Biochemist: The target is the GS beta-grasp domain of glutamine synthetase from Panulirus argus: CQAMYIWVDGTGENLRSKTRTLNFTPKSPSELPIWNFDGSSTGQAERSNSDVYLYPVAVYRDPFRLGNNKLVLCETYKYNK

The starting nanobody, numbered sequentially along its chain, is: DVQLVESGGGLVQPGGSLRLSCAASGFTFTTAITGWFRQAPGKEREFIGAIVDSEGGAFYAVSVKGRFTISRDNSKNTLYLQMNSLRPEDTAVYYCAALRIYRLRIYDPDLYWGQGTLVTVSS

The two are predicted to dock like this:
Amino acid sequence: CQAMYIWVDGTGENLRSKTRTLNFTPKSPSELPIWNFDGSSTGQAERSNSDVYLYPVAVYRDPFRLGNNKLVLCETYKYNK
Amino acid sequence: DVQLVESGGGLVQPGGSLRLSCAASGFTFTTAITGWFRQAPGKEREFIGAIVDSEGGAFYAVSVKGRFTISRDNSKNTLYLQMNSLRPEDTAVYYCAALRIYRLRIYDPDLYWGQGTLVTVSS
């Protein structure tokens, strides 16, 4: 199962995504692992605390890949929420 | 009113290249996942690839990876498909598709579809 995590960037206007493979088919957001990405994507010189966490809030069938694949809509939180 | 209009289809020889365009109206691409599908005669519609943003890149079906490139020009609200090293089995009607997402909600769970543009790869 391919789970595409989708969130809105820091401007509030653009979608971003990151896909992971799961060994199971999730049916609700609570079954999905919290994930993260490096929020310092504008270059080096950011601190190691630049991780942004992806909290799943909704799960939909992936209309592009189909099958058991999912779209996962996420809220974003900085390192300590 | 949401509309997707494909263009650029035609006849091309095997090994050739072709670039398709999809002009969108009634929504902006920054709030949508957009992509391409194709349907060959007598076959099911097949996913080709899609793009979320310019920095996230595109993702592709295995059958076209390395030969097809999806790009998007948000200022022109236009999605592109560059097809290289074309083969006769790439002959199909090519469709542009969009999924609109607003404030972490999918407004309509079904894809919006264009009417298609025919690509024929034949010698």

Structural biologist: All structures and outcomes here are computed predictions, unverified by measurement.

Biochemist: The first step makes two CDR1 swaps, T31L and I33Y. Binder Thr31 grazes target Glu13 and Leu15, and binder Ile33 rests on target Phe64. Does the pair hurt binding?

Structural biologist: No, it is predicted to help slightly, and becomes the current lead. Leu31 meets target Leu15, while Tyr33 contacts target Met4, Phe64 and Leu71 and hydrogen-bonds to Asp62. A hydroxyl-tipped ring plausibly suits this greasy patch with its polar edge, though neither swap is isolated.

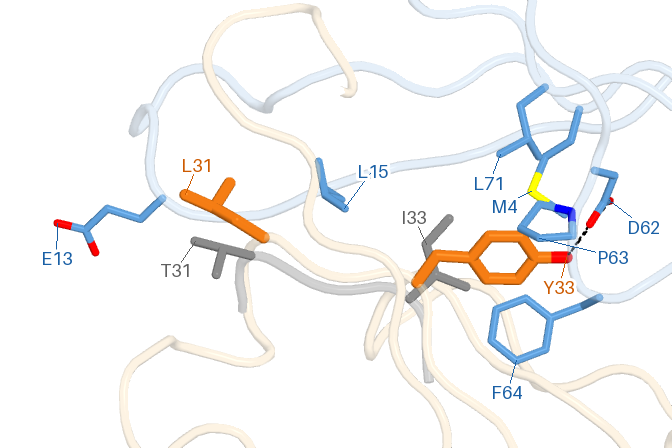
I33Y and T31L near target Leu15, Asp62 and Phe64, with old side chains gray, new ones orange and target residues blue. Each close-up shows one of several predicted models, with close polar atoms joined by dashes; the text counts only contacts that most of the models share.

Biochemist: Binder Leu31 lies against target Leu15. Is L31S affinity-enhancing, affinity-reducing or affinity-neutral?

Structural biologist: Affinity-neutral in the model, so leucine stays. Serine only brushes target Glu13 and Leu15, suggesting that leucine's contact is dispensable here.

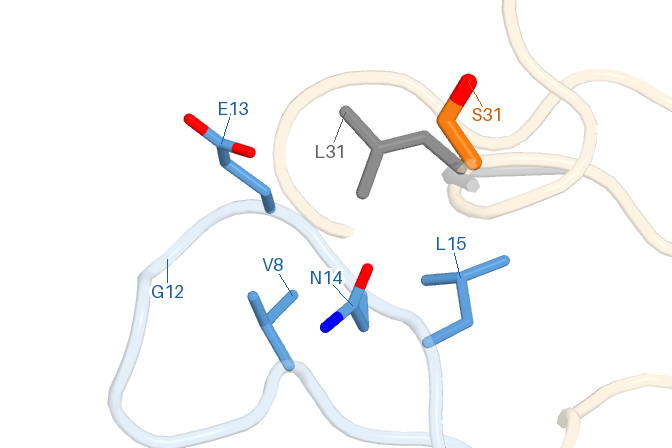
L31S near target Glu13 and Leu15.

Biochemist: Next are L31R and, in CDR3, I101V. Both old residues touch target Leu15, and the isoleucine also reaches Ile6 and Leu73. Which way does affinity shift?

Structural biologist: Neither way; predicted affinity is about unchanged, and neither swap is kept. Arg31 forms a salt bridge with target Glu13, while the shorter Val101 loses target Ile6. These effects may be small or may cancel.

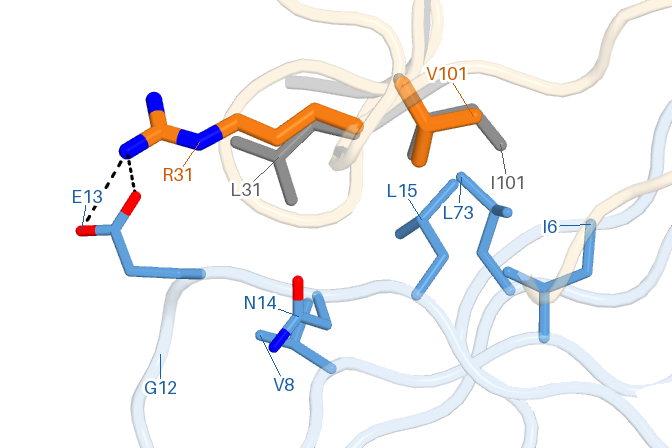
L31R and I101V near target Ile6, Glu13, Leu15 and Leu73.

Biochemist: Binder Thr30 in CDR1 hydrogen-bonds to the target backbone at Glu13 and Leu15. Claim: T30H binds better than the current lead. Agree or disagree?

Structural biologist: Disagree; it is predicted to be about equal, so threonine stays. Histidine keeps both bonds and leans on target Glu13. The Leu15 bond joins two backbones, which may explain some of the tolerance.

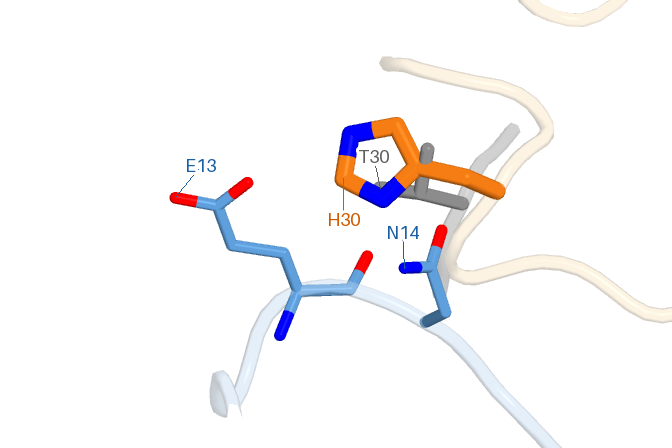
T30H beside target Glu13 and Asn14.

Biochemist: In CDR3, Ile101 touches target Ile6, Leu15 and Leu73, and binder Leu104 touches target Val57 and Glu75. Would you expect I101V with L104R to loosen the hold?

Structural biologist: No, the modelled hold tightens, and this becomes the current lead. Arg104 forms a salt bridge with target Glu75, Val101 keeps only target Leu15, and binder Leu31 and Arg103 gain contact with target Val8. Either charge pairing or a resettled loop could contribute.

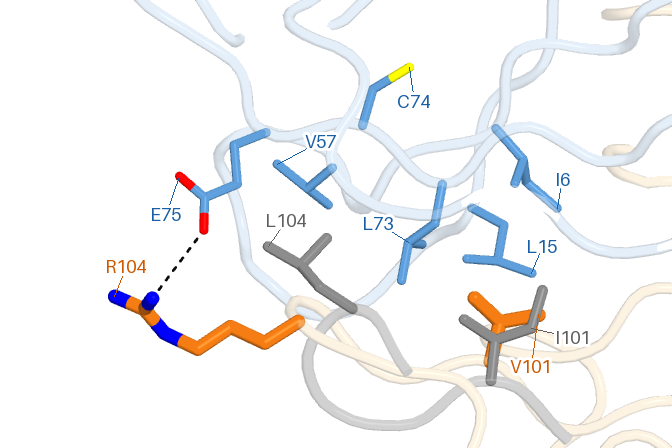
L104R and I101V near target Leu15, Val57 and Glu75.

Biochemist: Binder Ala97 in CDR3 touches target Phe64, and binder Arg104 has that salt bridge. Is A97D with R104I an improvement?

Structural biologist: No, predicted binding is neither better nor worse, so the lead stands. Asp97 still touches target Phe64, and Ile104 lies against target Val57 and Glu75. The bridge therefore looks nonessential.

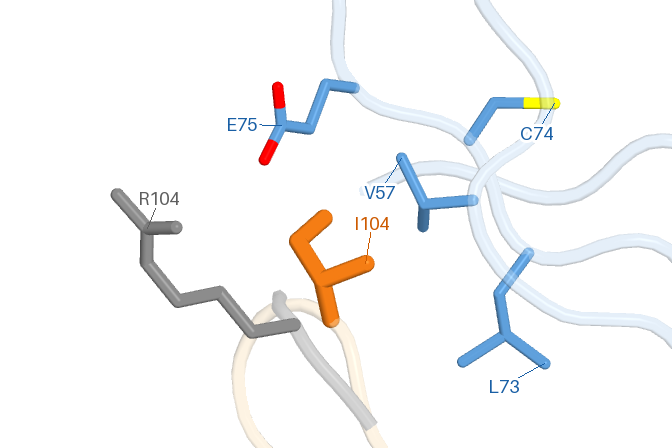
R104I near target Val57 and Glu75.

Biochemist: Binder Leu31 now contacts target Val8, Glu13, Asn14 and Leu15, while CDR3's Arg103 touches target Val8. Does L31K with R103V hurt binding?

Structural biologist: Yes, it is predicted to hurt, and both are dropped. Lys31 retains only target Glu13, and Val103 hardly reaches the target. Thinner packing around target Val8 is a plausible cause, but either swap could be responsible.

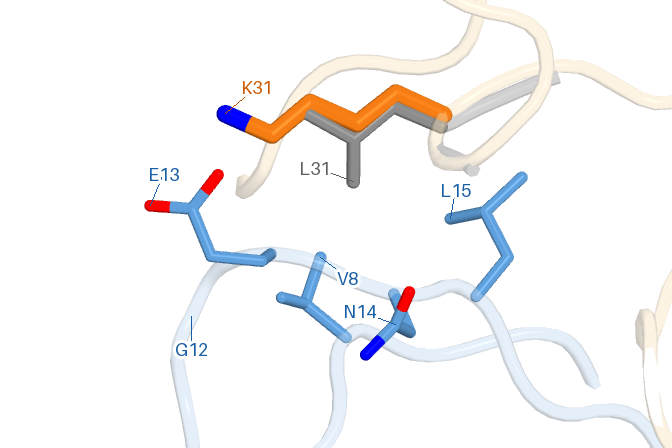
L31K near target Val8, Glu13 and Leu15.

Biochemist: L31V replaces that same leucine, and A50F replaces a CDR2 alanine touching target Phe64. How would you categorise the pair?

Structural biologist: Strongly affinity-reducing in the prediction, so neither is kept. Val31 only skims target Gly12 through Leu15. Phe50 contacts target Met4, Phe64 and Arg65, while binder Phe59 loses Arg65. Since serine is tolerated at binder position 31, I suspect crowding by the new ring, though it is never tried alone.

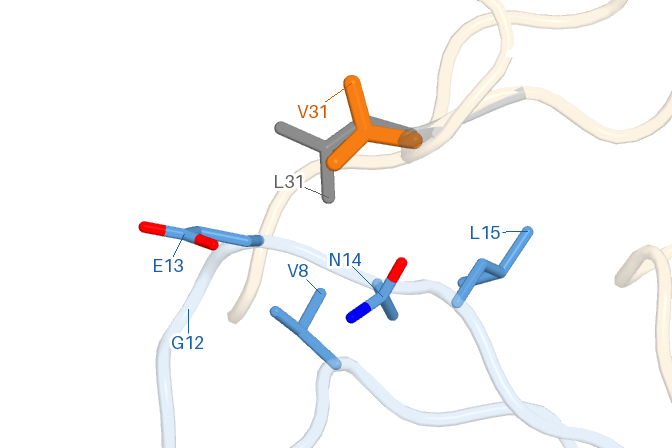
L31V near target Gly12, Glu13, Asn14 and Leu15.

Biochemist: Binder Tyr33 contacts target Met4, Phe64 and Leu71 and bonds to Asp62; binder Val101 touches target Leu15. Which way do Y33M and V101I move affinity?

Structural biologist: Downward; predicted affinity drops, and the lead stands. Met33 keeps the hydrophobic partners but loses target Asp62, while Ile101 regains target Ile6. The missing ring and hydrogen bond may be the cost, although this also reverses a swap from an earlier gain.

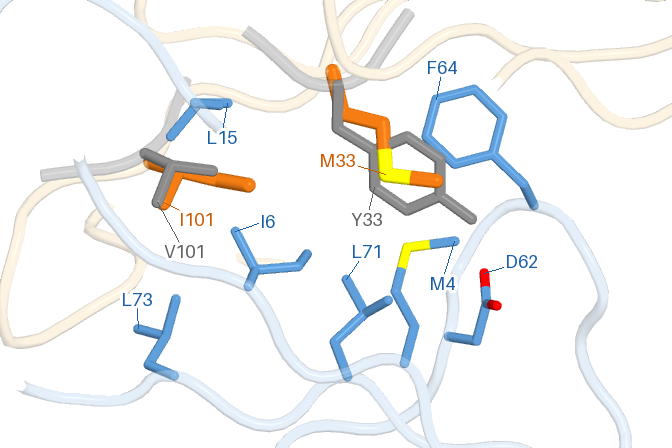
Y33M and V101I near target Ile6, Leu15, Asp62 and Phe64.

Biochemist: CDR1's Thr34 grazes target Phe64, and CDR3's Tyr102 grazes target Val8 and Leu73. Claim: T34S with Y102S beats the current lead. Agree?

Structural biologist: Disagree; computed binding is about equal, and neither is kept. Both serines remain peripheral. Binder Asp53 and Arg103 gain hydrogen bonds to the target backbone as Arg104 loses its salt bridge. The replaced side chains probably contribute little.

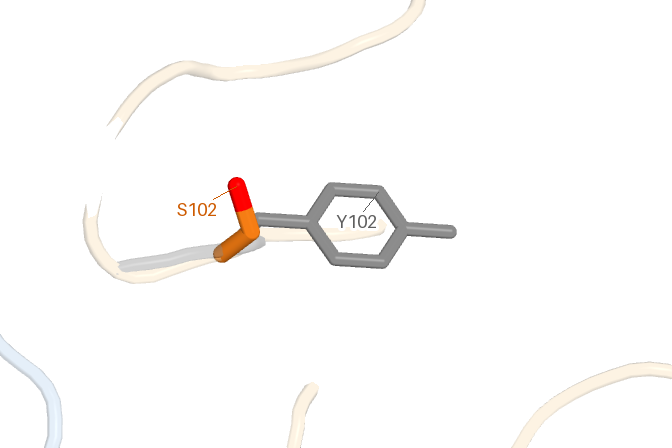
Y102S, with no target residue close enough to draw.

Biochemist: Now T30N, A32L and L111V. Binder Thr30 bonds to the backbone of target Glu13 and Leu15, CDR1's Ala32 brushes that leucine, and CDR3's Leu111 covers target Pro63 and Phe64. Would the hold loosen?

Structural biologist: Yes, it loosens in the model, so all three are dropped. Asn30 adds a hydrogen bond to target Asn14, Leu32 stays marginal, and Val111 loses target Phe64. Uncovering that ring may matter, but other contacts also slip, including binder Tyr33's packing against target Asp62.

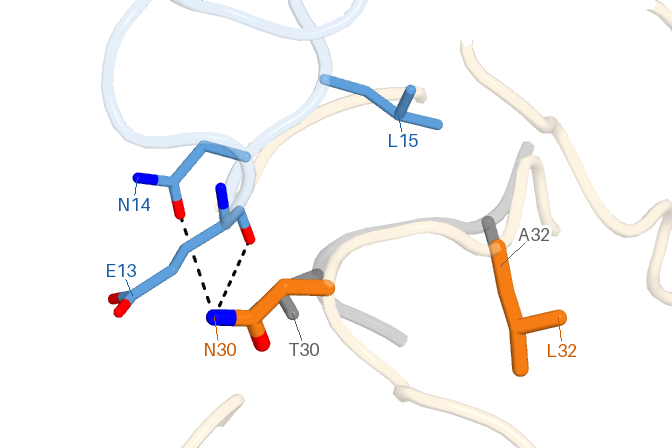
T30N and A32L near target Glu13, Asn14 and Leu15.

Biochemist: Binder Leu31 still contacts target Val8 and Glu13 through Leu15. Is L31R alone an improvement?

Structural biologist: No, predicted binding is neither better nor worse, and leucine stays. Arg31 pairs with target Glu13, while binder Arg104's bridge to target Glu75 disappears. Trading packing for charge here seems to bring no net benefit.

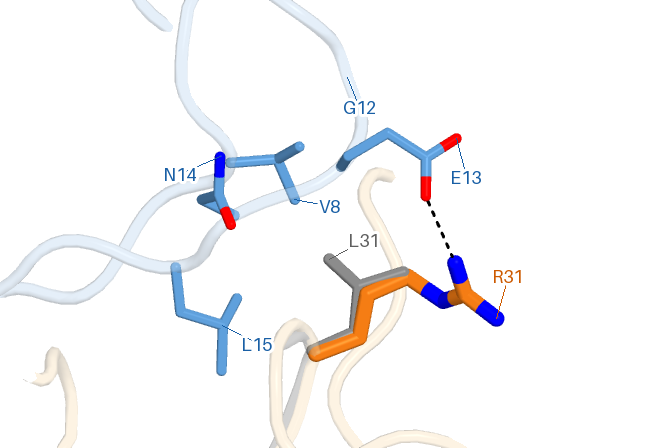
L31R near target Val8 and Glu13.

Biochemist: Binder Tyr33 sits against target Met4, Asp62, Phe64 and Leu71. CDR3's Ile106 touches target Tyr60 and hydrogen-bonds to it through its own backbone. Does Y33R with I106P hurt binding?

Structural biologist: Yes, predicted binding suffers badly, and both are dropped. The model cannot place this binder reliably, so new contacts are unknown. Arginine would bring charge into a largely hydrophobic patch, while proline restricts the backbone and lacks its amide hydrogen; either could be disruptive.

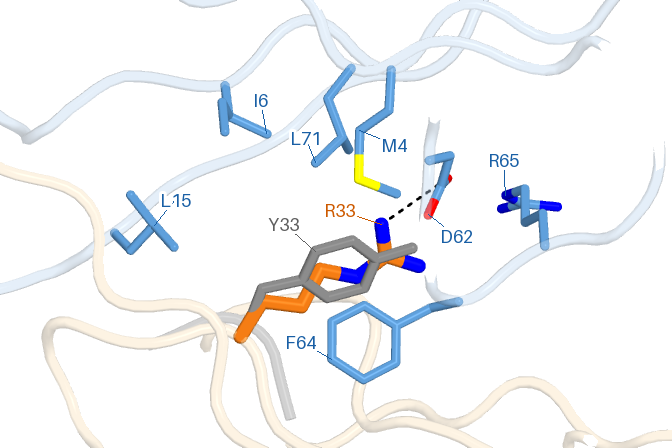
Y33R with target Met4, Asp62, Phe64 and Leu71.

Biochemist: Binder Thr34 is just within reach of target Phe64, as is binder Tyr102 of target Val8 and Leu73. Categorise T34S with Y102N.

Structural biologist: Affinity-neutral by prediction, leaving the lead unchanged. Both replacements make only glancing contact, again suggesting that these positions carry little of the interface.

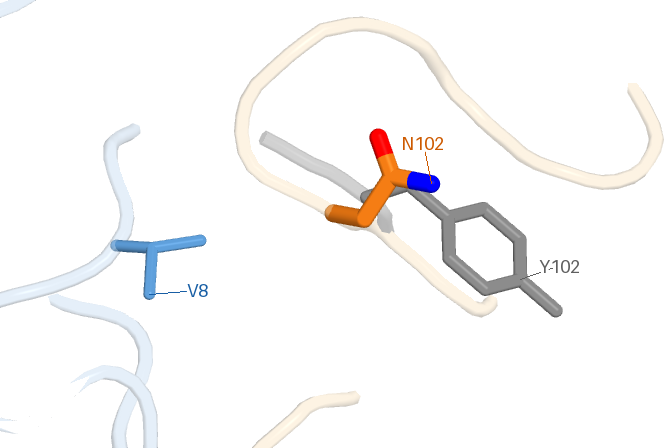
Y102N near target Val8.

Biochemist: CDR1's Thr28 and CDR2's Gly56 and Ala58 have no consistent target contact. Which way do T28S, G56T and A58P shift affinity?

Structural biologist: Upward; predicted affinity rises slightly, and all three enter the current lead. Thr56 hydrogen-bonds to the backbone of target Ser17, and binder Asp53 bonds to that serine's backbone and side chain. This polar network may explain the gain. Ser28 and Pro58 make no lasting contact, though proline might steady the loop.

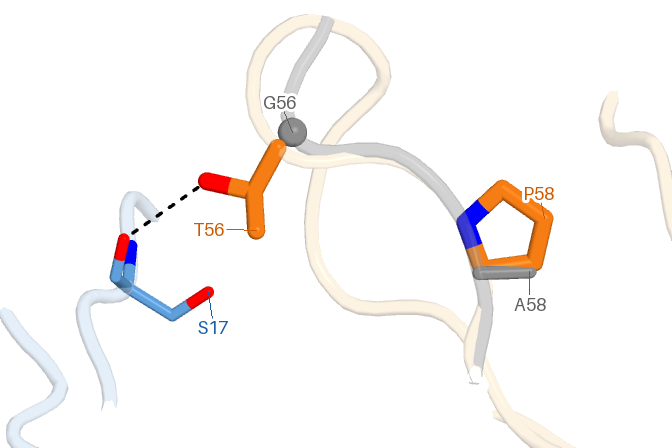
G56T and A58P with target Ser17.

Biochemist: Binder Arg104 pairs with target Glu75. Claim: R104K makes a better binder. Agree or disagree?

Structural biologist: Disagree; it is about equal in the model, so arginine stays. Lysine preserves the positive charge and salt bridge, which probably explains the similarity.

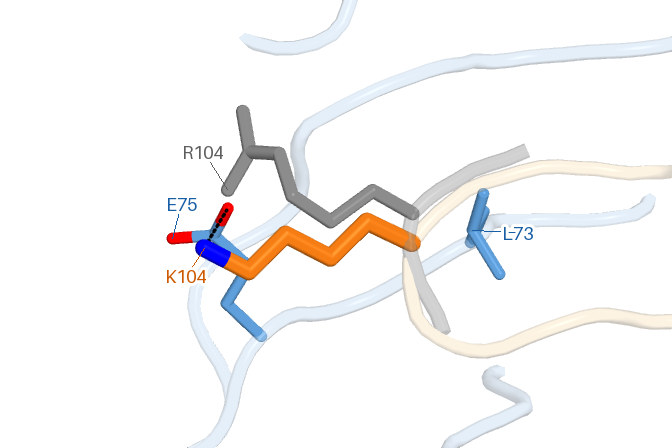
R104K near target Leu73 and Glu75.

Biochemist: Take L31R, R104E and D110E together. Binder Leu31 touches target Val8 and Glu13 through Leu15, binder Arg104 pairs with target Glu75, and CDR3's Asp110 has no regular target partner. Would the hold loosen?

Structural biologist: No, the predicted hold is essentially unchanged, and the lead stands. Arg31 hydrogen-bonds to the backbone of target Gly12, and Glu110 remains unengaged. Glu104 sits against target Glu75 despite their like charges, suggesting that charge matters little there, unless the other swaps compensate.

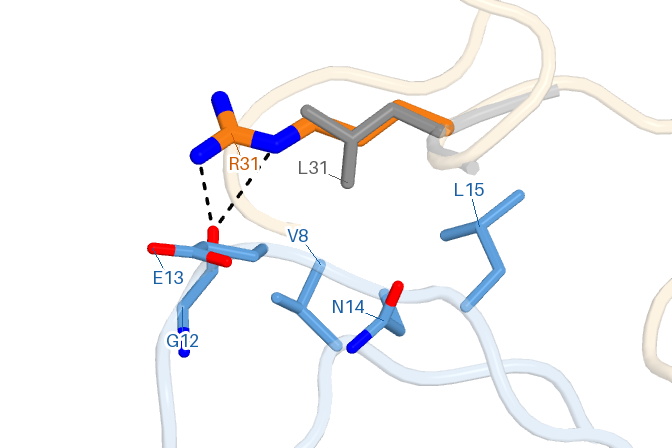
L31R near target Gly12 and Glu13.

Biochemist: R104G removes the binder side chain that pairs with target Glu75. Is that an improvement?

Structural biologist: Yes, a predicted improvement, and it becomes the current lead. Gly104 scarcely reaches target Val8 and Leu73, but binder Pro109 gains target Tyr60 and binder Thr30 gains target Asn14. Glycine's own contacts don't explain the result; its flexibility may let CDR3 settle more comfortably.

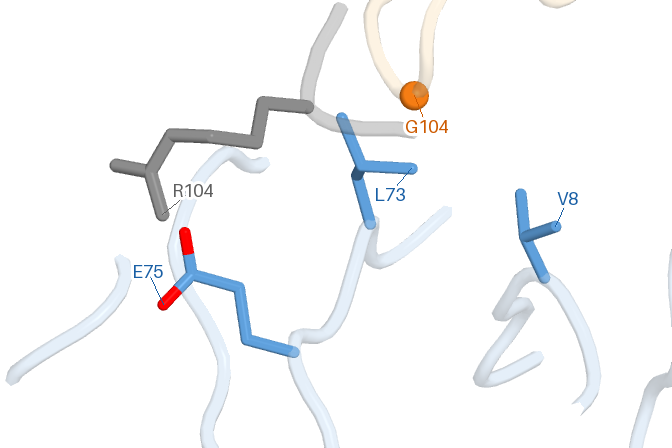
R104G near target Val8, Leu73 and Glu75.

Biochemist: Which design is best overall?

Structural biologist: That one, carrying T28S, T31L, I33Y, G56T, A58P, I101V and L104G relative to the start. It is predicted to bind far better than the starting nanobody, with moderate confidence in the interface. Its sequence is: DVQLVESGGGLVQPGGSLRLSCAASGFSFTLAYTGWFRQAPGKEREFIGAIVDSETGPFYAVSVKGRFTISRDNSKNTLYLQMNSLRPEDTAVYYCAALRVYRGRIYDPDLYWGQGTLVTVSS

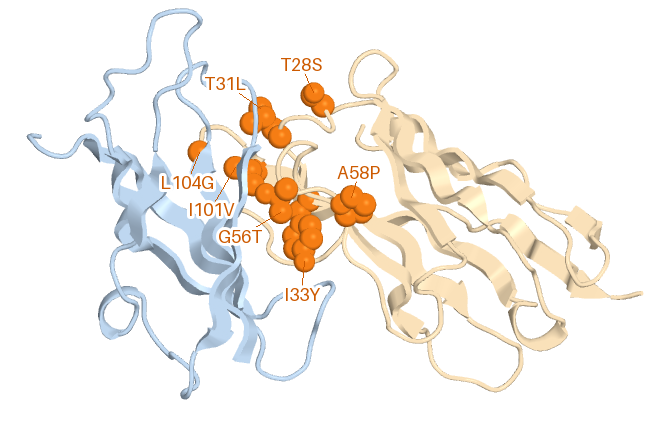
The whole final complex, with the target pale blue, the binder pale orange and side chains that differ from the start as orange spheres.

Biochemist: What does this target want from a binder?

Structural biologist: The predictions favor a hydrophobic cradle around target Phe64, made of binder Tyr33, Phe37, Phe47, Ala50, Ala97 and Leu111. Tyrosine appears to suit position 33 by combining packing with a hydrogen bond to target Asp62, while 50 seems best kept small and 111 long enough to reach the ring.

They also favor hydrogen bonds along target Glu13 to Ser17, supplied by binder Thr30, Asp53 and Thr56, with nonpolar binder Val52 and Val101 against target Leu15. Binder Ile106 and Pro109 cover target Tyr60, and glycine is preferred to a salt bridge at binder position 104. Binder positions 34 and 102 tolerate small polar residues, and 31 accepts serine or arginine.

The changes to avoid are replacing binder Tyr33, adding bulk at 50, shortening Leu111, putting proline at 106, and stripping the contacts of Leu31 and Arg103 together. Each warning is an inference from swaps made in combination.